# Antibody side chains at an acidic site on a DUF2442 protein

The site on this DUF2442 domain-containing protein from Verrucomicrobiales posed a mixed chemical problem: acidic side chains lay among valines, prolines and other nonpolar residues. Covering nonpolar surface is generally favorable, whereas stripping water from a carboxylate is costly unless new polar partners replace it.

Target sequence: MSTTLDTTQPTLQDCEVACLRVTEDFRLSLRFRDGLVAELDFRDDLAEDHGPMSEPLRDPAYFAQVAIEDGVLVWPHGYDIDPVTLHTWARQGYIA

Starting antibody Fv: VH: EVQLVQSGAEVKKPGSSVKVSCKASGYTFTLYFIHWVRQAPGQGLEWIGYINTYDGNTKYAQKFQGRVTLTSDKSTSTAYMELSSLRSEDTAVYYCARYRSYSIYRQVWGQGTTVTVSS VL: DIQMTQSPSSLSASVGDRVTITCRASEHISNKLSWYQQKPGKVPKLLIYNVAYLIEGVPSRFSGSGSGTDFTLTISSLQPEDVATYYCQHYDSHSWTFGQGTRLEIK

All structures and binding outcomes described here were computed, and none was measured. Antibody residues carry the prefix H: (heavy) or L: (light) and are numbered sequentially along each chain; target residues have no prefix. Each trial was compared with the parent sequence, meaning the best design at that point.

## CDR-H3 and the neighboring CDR-H1

In the first trial, H:Arg100Met made predicted binding much weaker. This CDR-H3 arginine had formed a salt bridge with Glu69, hydrogen-bonded to its backbone and lain against Val72, Val74 and Asp80. Methionine is similarly long but uncharged, which suggested that the polar end mattered, although the variant could not be placed reliably.

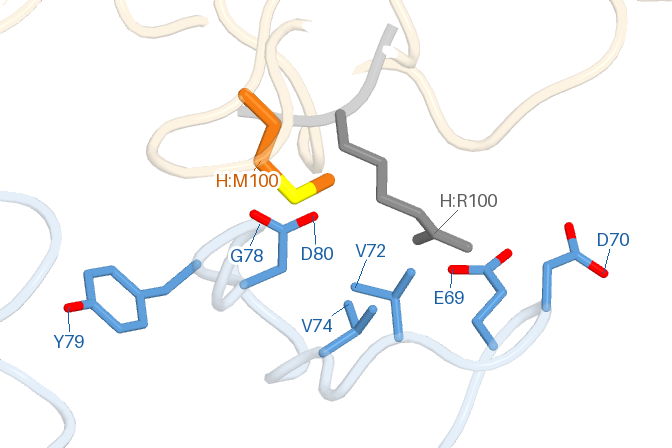
H:Arg100Met near Glu69, Val74 and Asp80, with the old side chain gray, the new one orange and target residues blue. Only one of the repeated predictions is pictured each time, with dashes for its possible hydrogen bonds; the text goes by what most predictions agree on, which may be fewer bonds.

H:Ser101Glu + H:Arg106Gly, both in CDR-H3, greatly reduced predicted binding. The serine had hydrogen-bonded to Gly78 and Asp80, and the arginine had paired with Glu16. Adding an acid beside Asp80 and deleting a salt bridge were both plausible penalties, but no dependable structure emerged and their effects were not separated.

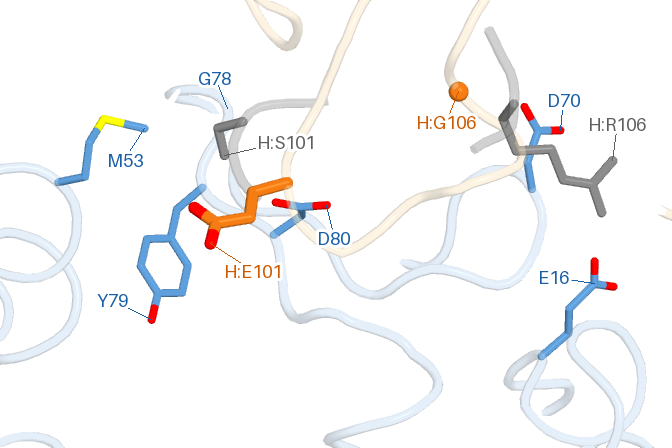
H:Ser101Glu + H:Arg106Gly overlaid on the parent pose, with Glu16, Gly78 and Asp80.

With H:Tyr105Thr, predicted binding fell sharply. The CDR-H3 ring had rested against Val72 and Pro83. Threonine was probably too short to span them, though its position was uncertain.

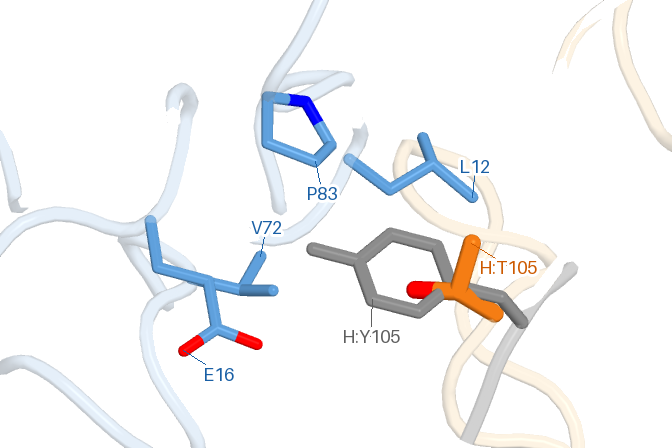
H:Tyr105Thr overlaid on the parent pose, with Val72 and Pro83.

H:Leu31Phe, in CDR-H1, gave weaker predicted binding. Leucine had contacted Pro76 in a target loop. The larger, rigid ring may have fitted poorly there, but the model was too uncertain to show this.

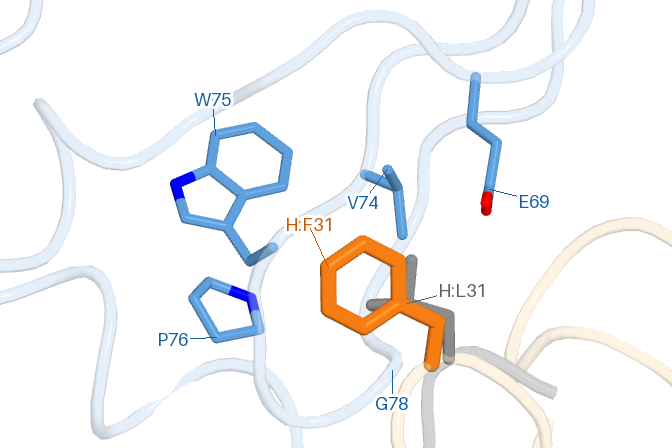
H:Leu31Phe beside Val74, Trp75 and Pro76.

Predicted binding was much reduced by H:Arg100Gln. No convincing complex was obtained. Glutamine can donate hydrogen bonds but cannot form a salt bridge with Glu69, so this result, like that for methionine, pointed to a need for positive charge.

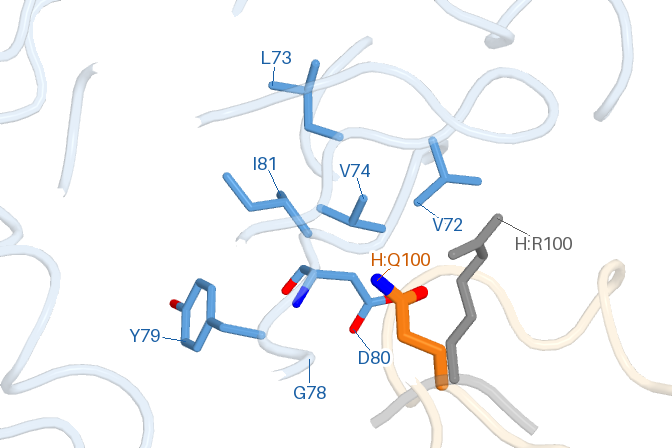
H:Arg100Gln overlaid on the parent pose, with Val72, Val74 and Asp80.

## The light-chain patch and the interface rim

The framework substitution L:Tyr49Phe weakened predicted binding greatly. Tyrosine had lain against Leu12, Asp82 and Val84 while hydrogen-bonding to Asp82. The new geometry was unresolved, but phenylalanine lacks only the hydroxyl, which implicated that bond.

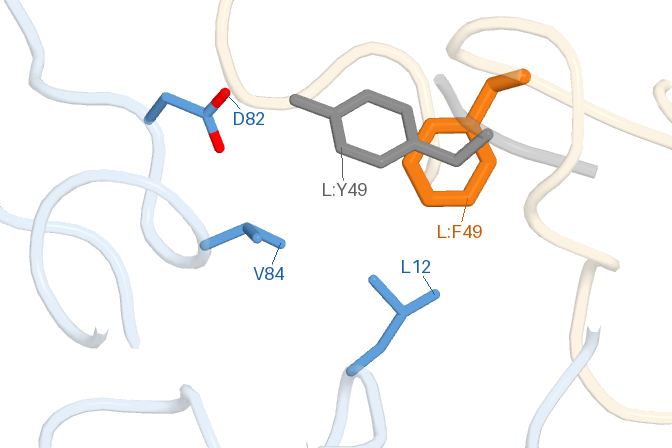
L:Tyr49Phe with Leu12, Asp82 and Val84.

L:Glu56Phe, in CDR-L2, also produced far weaker predicted binding. Glutamate had merely grazed Gln13, and the variant had no well-defined placement, so the contacts did not explain the loss.

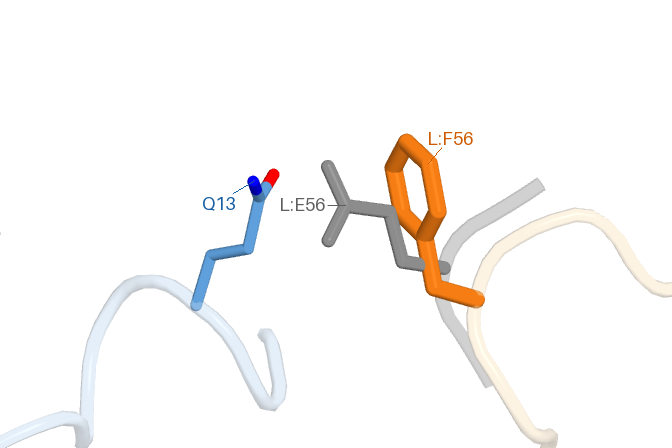
L:Glu56Phe beside Gln13.

For H:Thr30Ile + L:Tyr53Leu, predicted binding was much weaker. The CDR-H1 threonine had only brushed His77 and Gly78, whereas the CDR-L2 tyrosine had covered Gln9, Leu12 and Val84. Loss of the ring was a plausible cause, but this trial neither isolated it nor yielded a trustworthy structure.

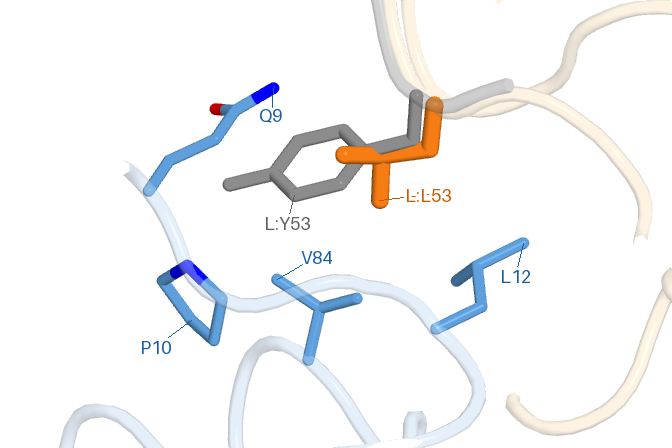
L:Tyr53Leu overlaid on the parent pose, with Gln9, Leu12 and Val84.

H:Tyr54Thr caused a large reduction in predicted binding. This CDR-H2 tyrosine had leaned on Pro76 and His77, both good partners for an aromatic face. Threonine presumably offered too little surface, although its contacts could not be assigned.

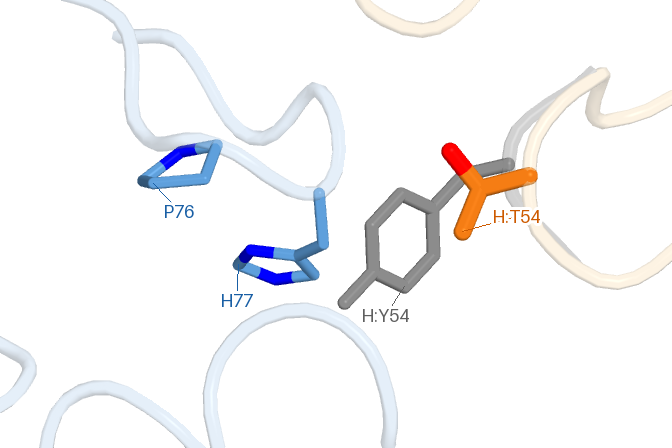
H:Tyr54Thr overlaid on the parent pose, with Pro76 and His77.

At the base of CDR-H3, H:Arg98His left predicted binding far weaker. Arginine's marginal contact with Asp70 hardly accounted for this, and the variant's orientation was unclear. Loop support or longer-range attraction to the acidic site may have been lost. The starting design remained the parent sequence.

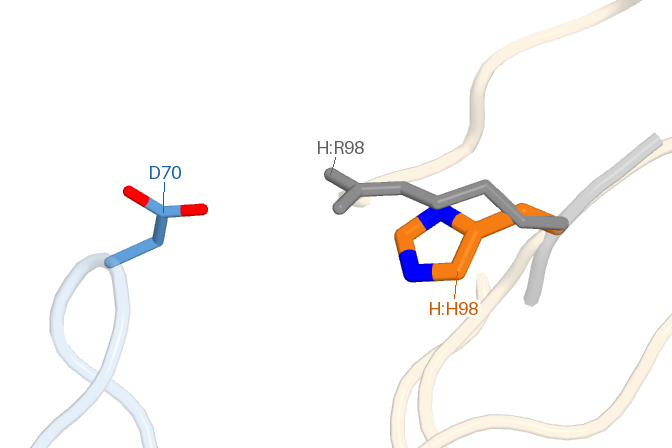
H:Arg98His overlaid on the parent pose, with Asp70.

## Around Met53 and Leu12

H:Ser101Ile improved predicted binding and was carried forward. Serine had hydrogen-bonded to the Asp80 side chain and the backbones of Gly78 and Asp80. Isoleucine instead lay against Met53 and bonded to Asp80 through its own backbone. Nearby, H:Ser103 replaced H:Tyr105 against Val72, and H:Arg100 lost its bond to the Glu69 backbone. Nonpolar contact with methionine apparently outweighed the polar losses.

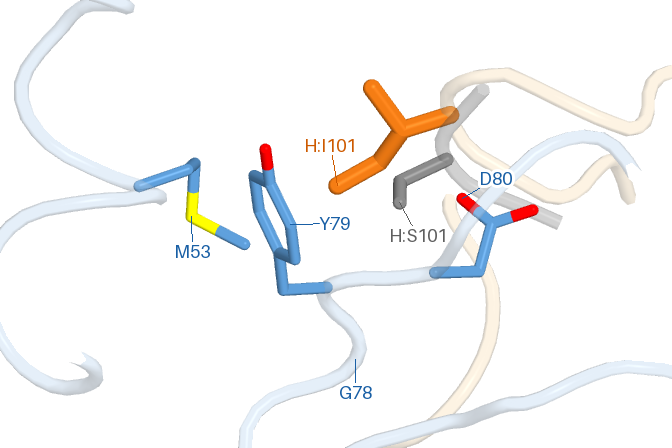
H:Ser101Ile with Met53, Gly78 and Asp80.

Predicted binding was stronger with H:Phe33Arg, which also entered the parent sequence. This CDR-H1 phenylalanine had contacted Met53 in the starting design, but by now it had no persistent target contact, and neither did arginine. The contacts left the gain unexplained; general attraction to an acidic surface was one possibility.

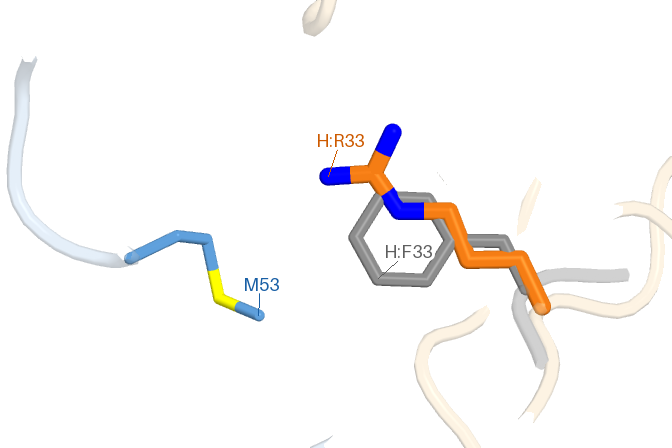
H:Phe33Arg shown with Met53.

L:Ile55Val left predicted binding essentially unchanged and was not retained. A glancing contact between this CDR-L2 residue and Leu12 disappeared, while H:Leu31 gained contact with Val74. The extra carbon of isoleucine seemed to contribute little.

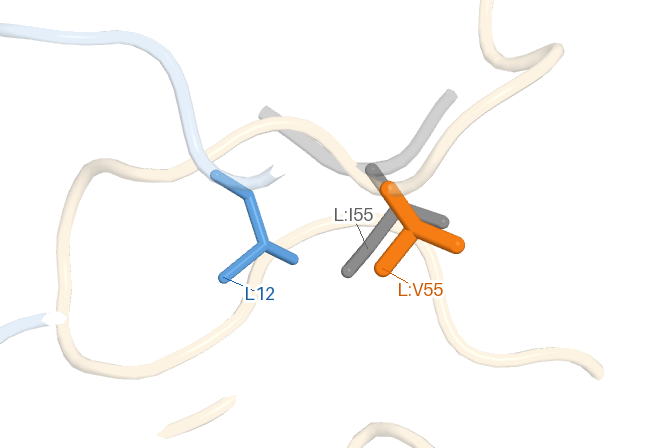
L:Ile55Val shown with Leu12.

## CDR-H3 along Glu16 and Asp80

H:Arg106Tyr reduced predicted binding. Tyrosine stayed against Asp70 but lost arginine's hydrogen bond to that backbone, and the Glu16 salt bridge became a hydrogen bond. H:Ser103 gained contact with Pro83 but released the Ile81 backbone, and H:Tyr105 lost a bond to Glu16. A neutral donor appeared to serve this acidic region less well than a cation.

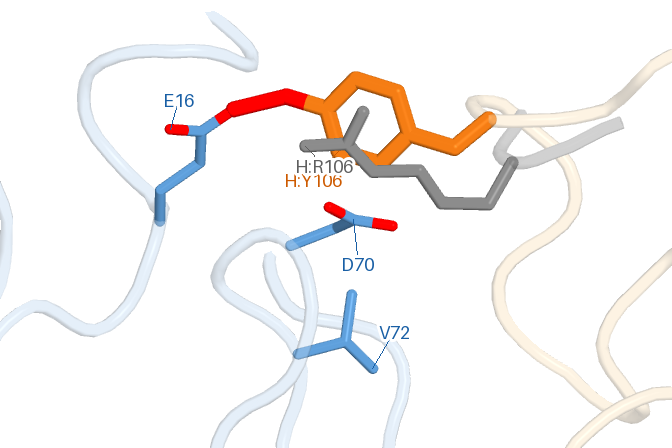
H:Arg106Tyr with Glu16, Asp70 and Val72.

The reversion H:Ile101Ser made predicted binding weaker, so isoleucine stayed. Serine regained the bond to the Gly78 backbone but gave up Met53. H:Ser103 exchanged its Val72 and Ile81 contacts for Asp82, H:Tyr32 bonded to Glu69, and H:Arg106 came close to the like-charged H:Arg33. The result again suggested a preference for a nonpolar side chain facing Met53.

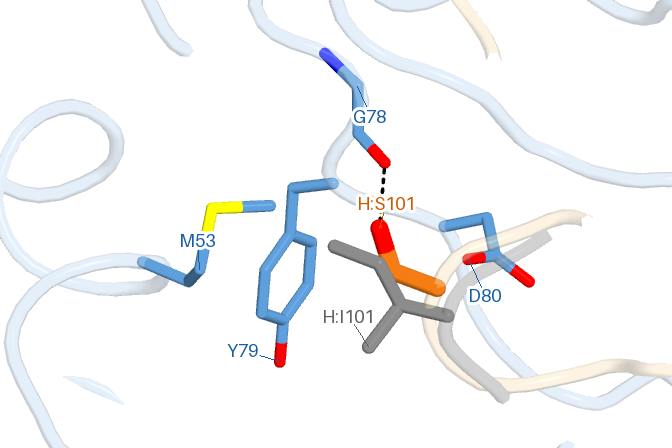
H:Ile101Ser with Met53, Gly78 and Asp80.

H:Tyr102His + L:Asp92Tyr gave stronger predicted binding, and both substitutions joined the parent sequence. Histidine kept tyrosine's contacts with Tyr79 and Asp80 and added hydrogen bonds to the side chain and backbone of Asp80, a role suited to its compact, polar ring. In CDR-L3, neither L:Asp92 nor L:Tyr92 engaged the target consistently, although the change removed a negative charge. Elsewhere, H:Tyr32 bonded to Glu69, L:Tyr49 reached Val84 and L:Tyr53 reached Thr11, while H:Leu31 and H:Tyr54 left Pro76. The gain could not be assigned to either substitution alone.

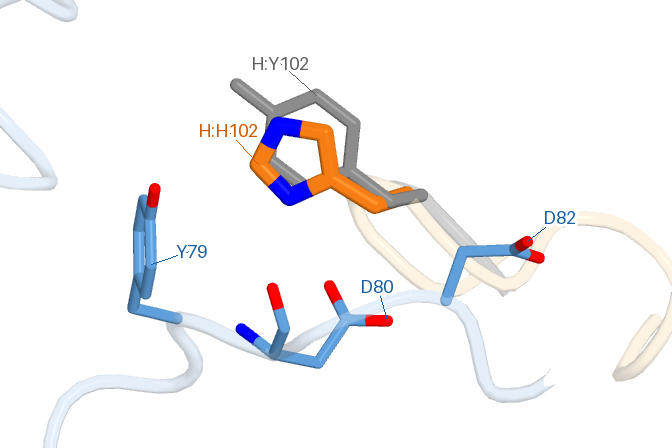
H:Tyr102His with Tyr79, Asp80 and Asp82.

## The nonpolar surface of Leu12, Pro83 and Val84

With L:Tyr53Gly, predicted binding was greatly reduced. The ring had covered Gln9, Thr11, Leu12 and Val84, and glycine made no lasting contact. L:Tyr49 also lost Val84 and H:Ser103 lost Ile81, and new H:Leu31 contacts with Glu69, Val74 and Pro76 did not compensate. A need for broad aromatic coverage here would also fit the earlier trial containing leucine.

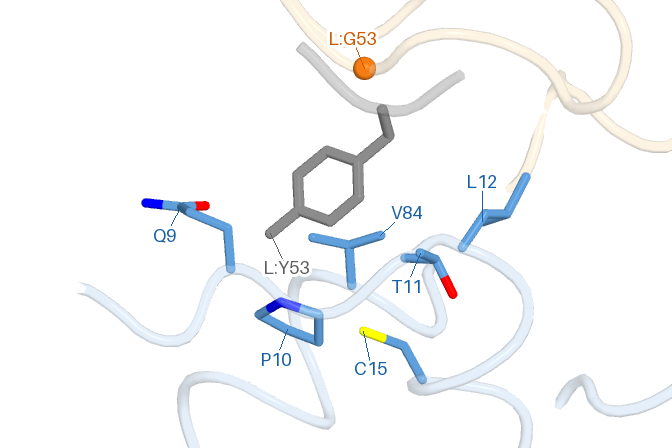
L:Tyr53Gly with Gln9, Thr11, Leu12 and Val84.

H:Tyr105Val led to much weaker predicted binding. In this parent sequence, tyrosine contacted Leu12 and Pro83 and hydrogen-bonded to Glu16; valine kept only Leu12. H:Ile101 lost Met53 and H:Ser103 lost Val72 and Ile81, although CDR-L2 gained contacts with Pro10, Cys15 and Val84. As with threonine, a short, branched side chain seemed unable to match tyrosine's reach.

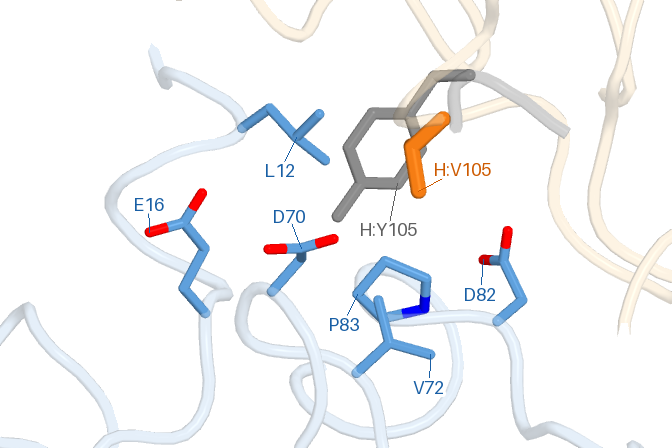
H:Tyr105Val with Leu12, Glu16 and Pro83.

## The interface as a whole

The best design carried H:Phe33Arg + H:Ser101Ile + H:Tyr102His + L:Asp92Tyr, and its predicted binding was far stronger than that of the starting antibody, with a confidently modelled interface.

Final sequence: VH: EVQLVQSGAEVKKPGSSVKVSCKASGYTFTLYRIHWVRQAPGQGLEWIGYINTYDGNTKYAQKFQGRVTLTSDKSTSTAYMELSSLRSEDTAVYYCARYRIHSIYRQVWGQGTTVTVSS VL: DIQMTQSPSSLSASVGDRVTITCRASEHISNKLSWYQQKPGKVPKLLIYNVAYLIEGVPSRFSGSGSGTDFTLTISSLQPEDVATYYCQHYYSHSWTFGQGTRLEIK

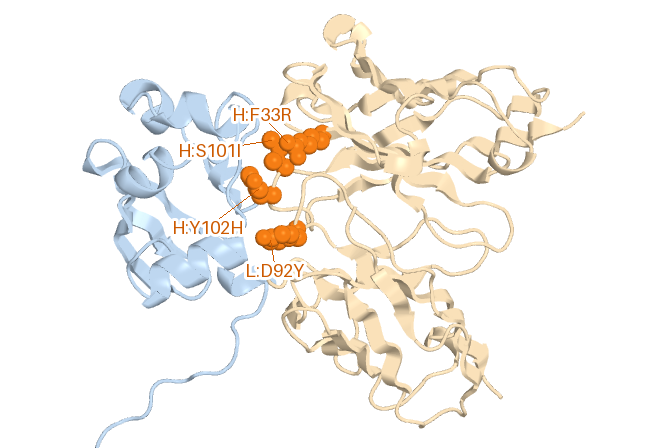
The final complex, with the target pale blue, the antibody pale orange and side chains that differ from the start as orange spheres.

The predictions favored a binder whose CDR-H3 answered the target's acids while covering the nonpolar residues between them. That meant cations at H:Arg100 and H:Arg106 for Glu69 and Glu16, a nonpolar H:Ile101 against Met53, and hydrogen-bonding partners for Asp80, as supplied by H:His102 and H:Ser103. Tyrosines carried the flanks: H:Tyr54 and L:Tyr53 offered broad rings, while H:Tyr105 and L:Tyr49 also bonded to Glu16 and Asp82, respectively. H:Arg33 was favored despite lacking a stable contact.

The predictions argued against neutralizing the CDR-H3 arginines, shrinking the flanking tyrosines, removing the L:Tyr49 hydroxyl or placing phenylalanine at H:Leu31. They also favored keeping H:Arg98 and L:Glu56, where slight contact with the target did not mean that substitution was tolerated.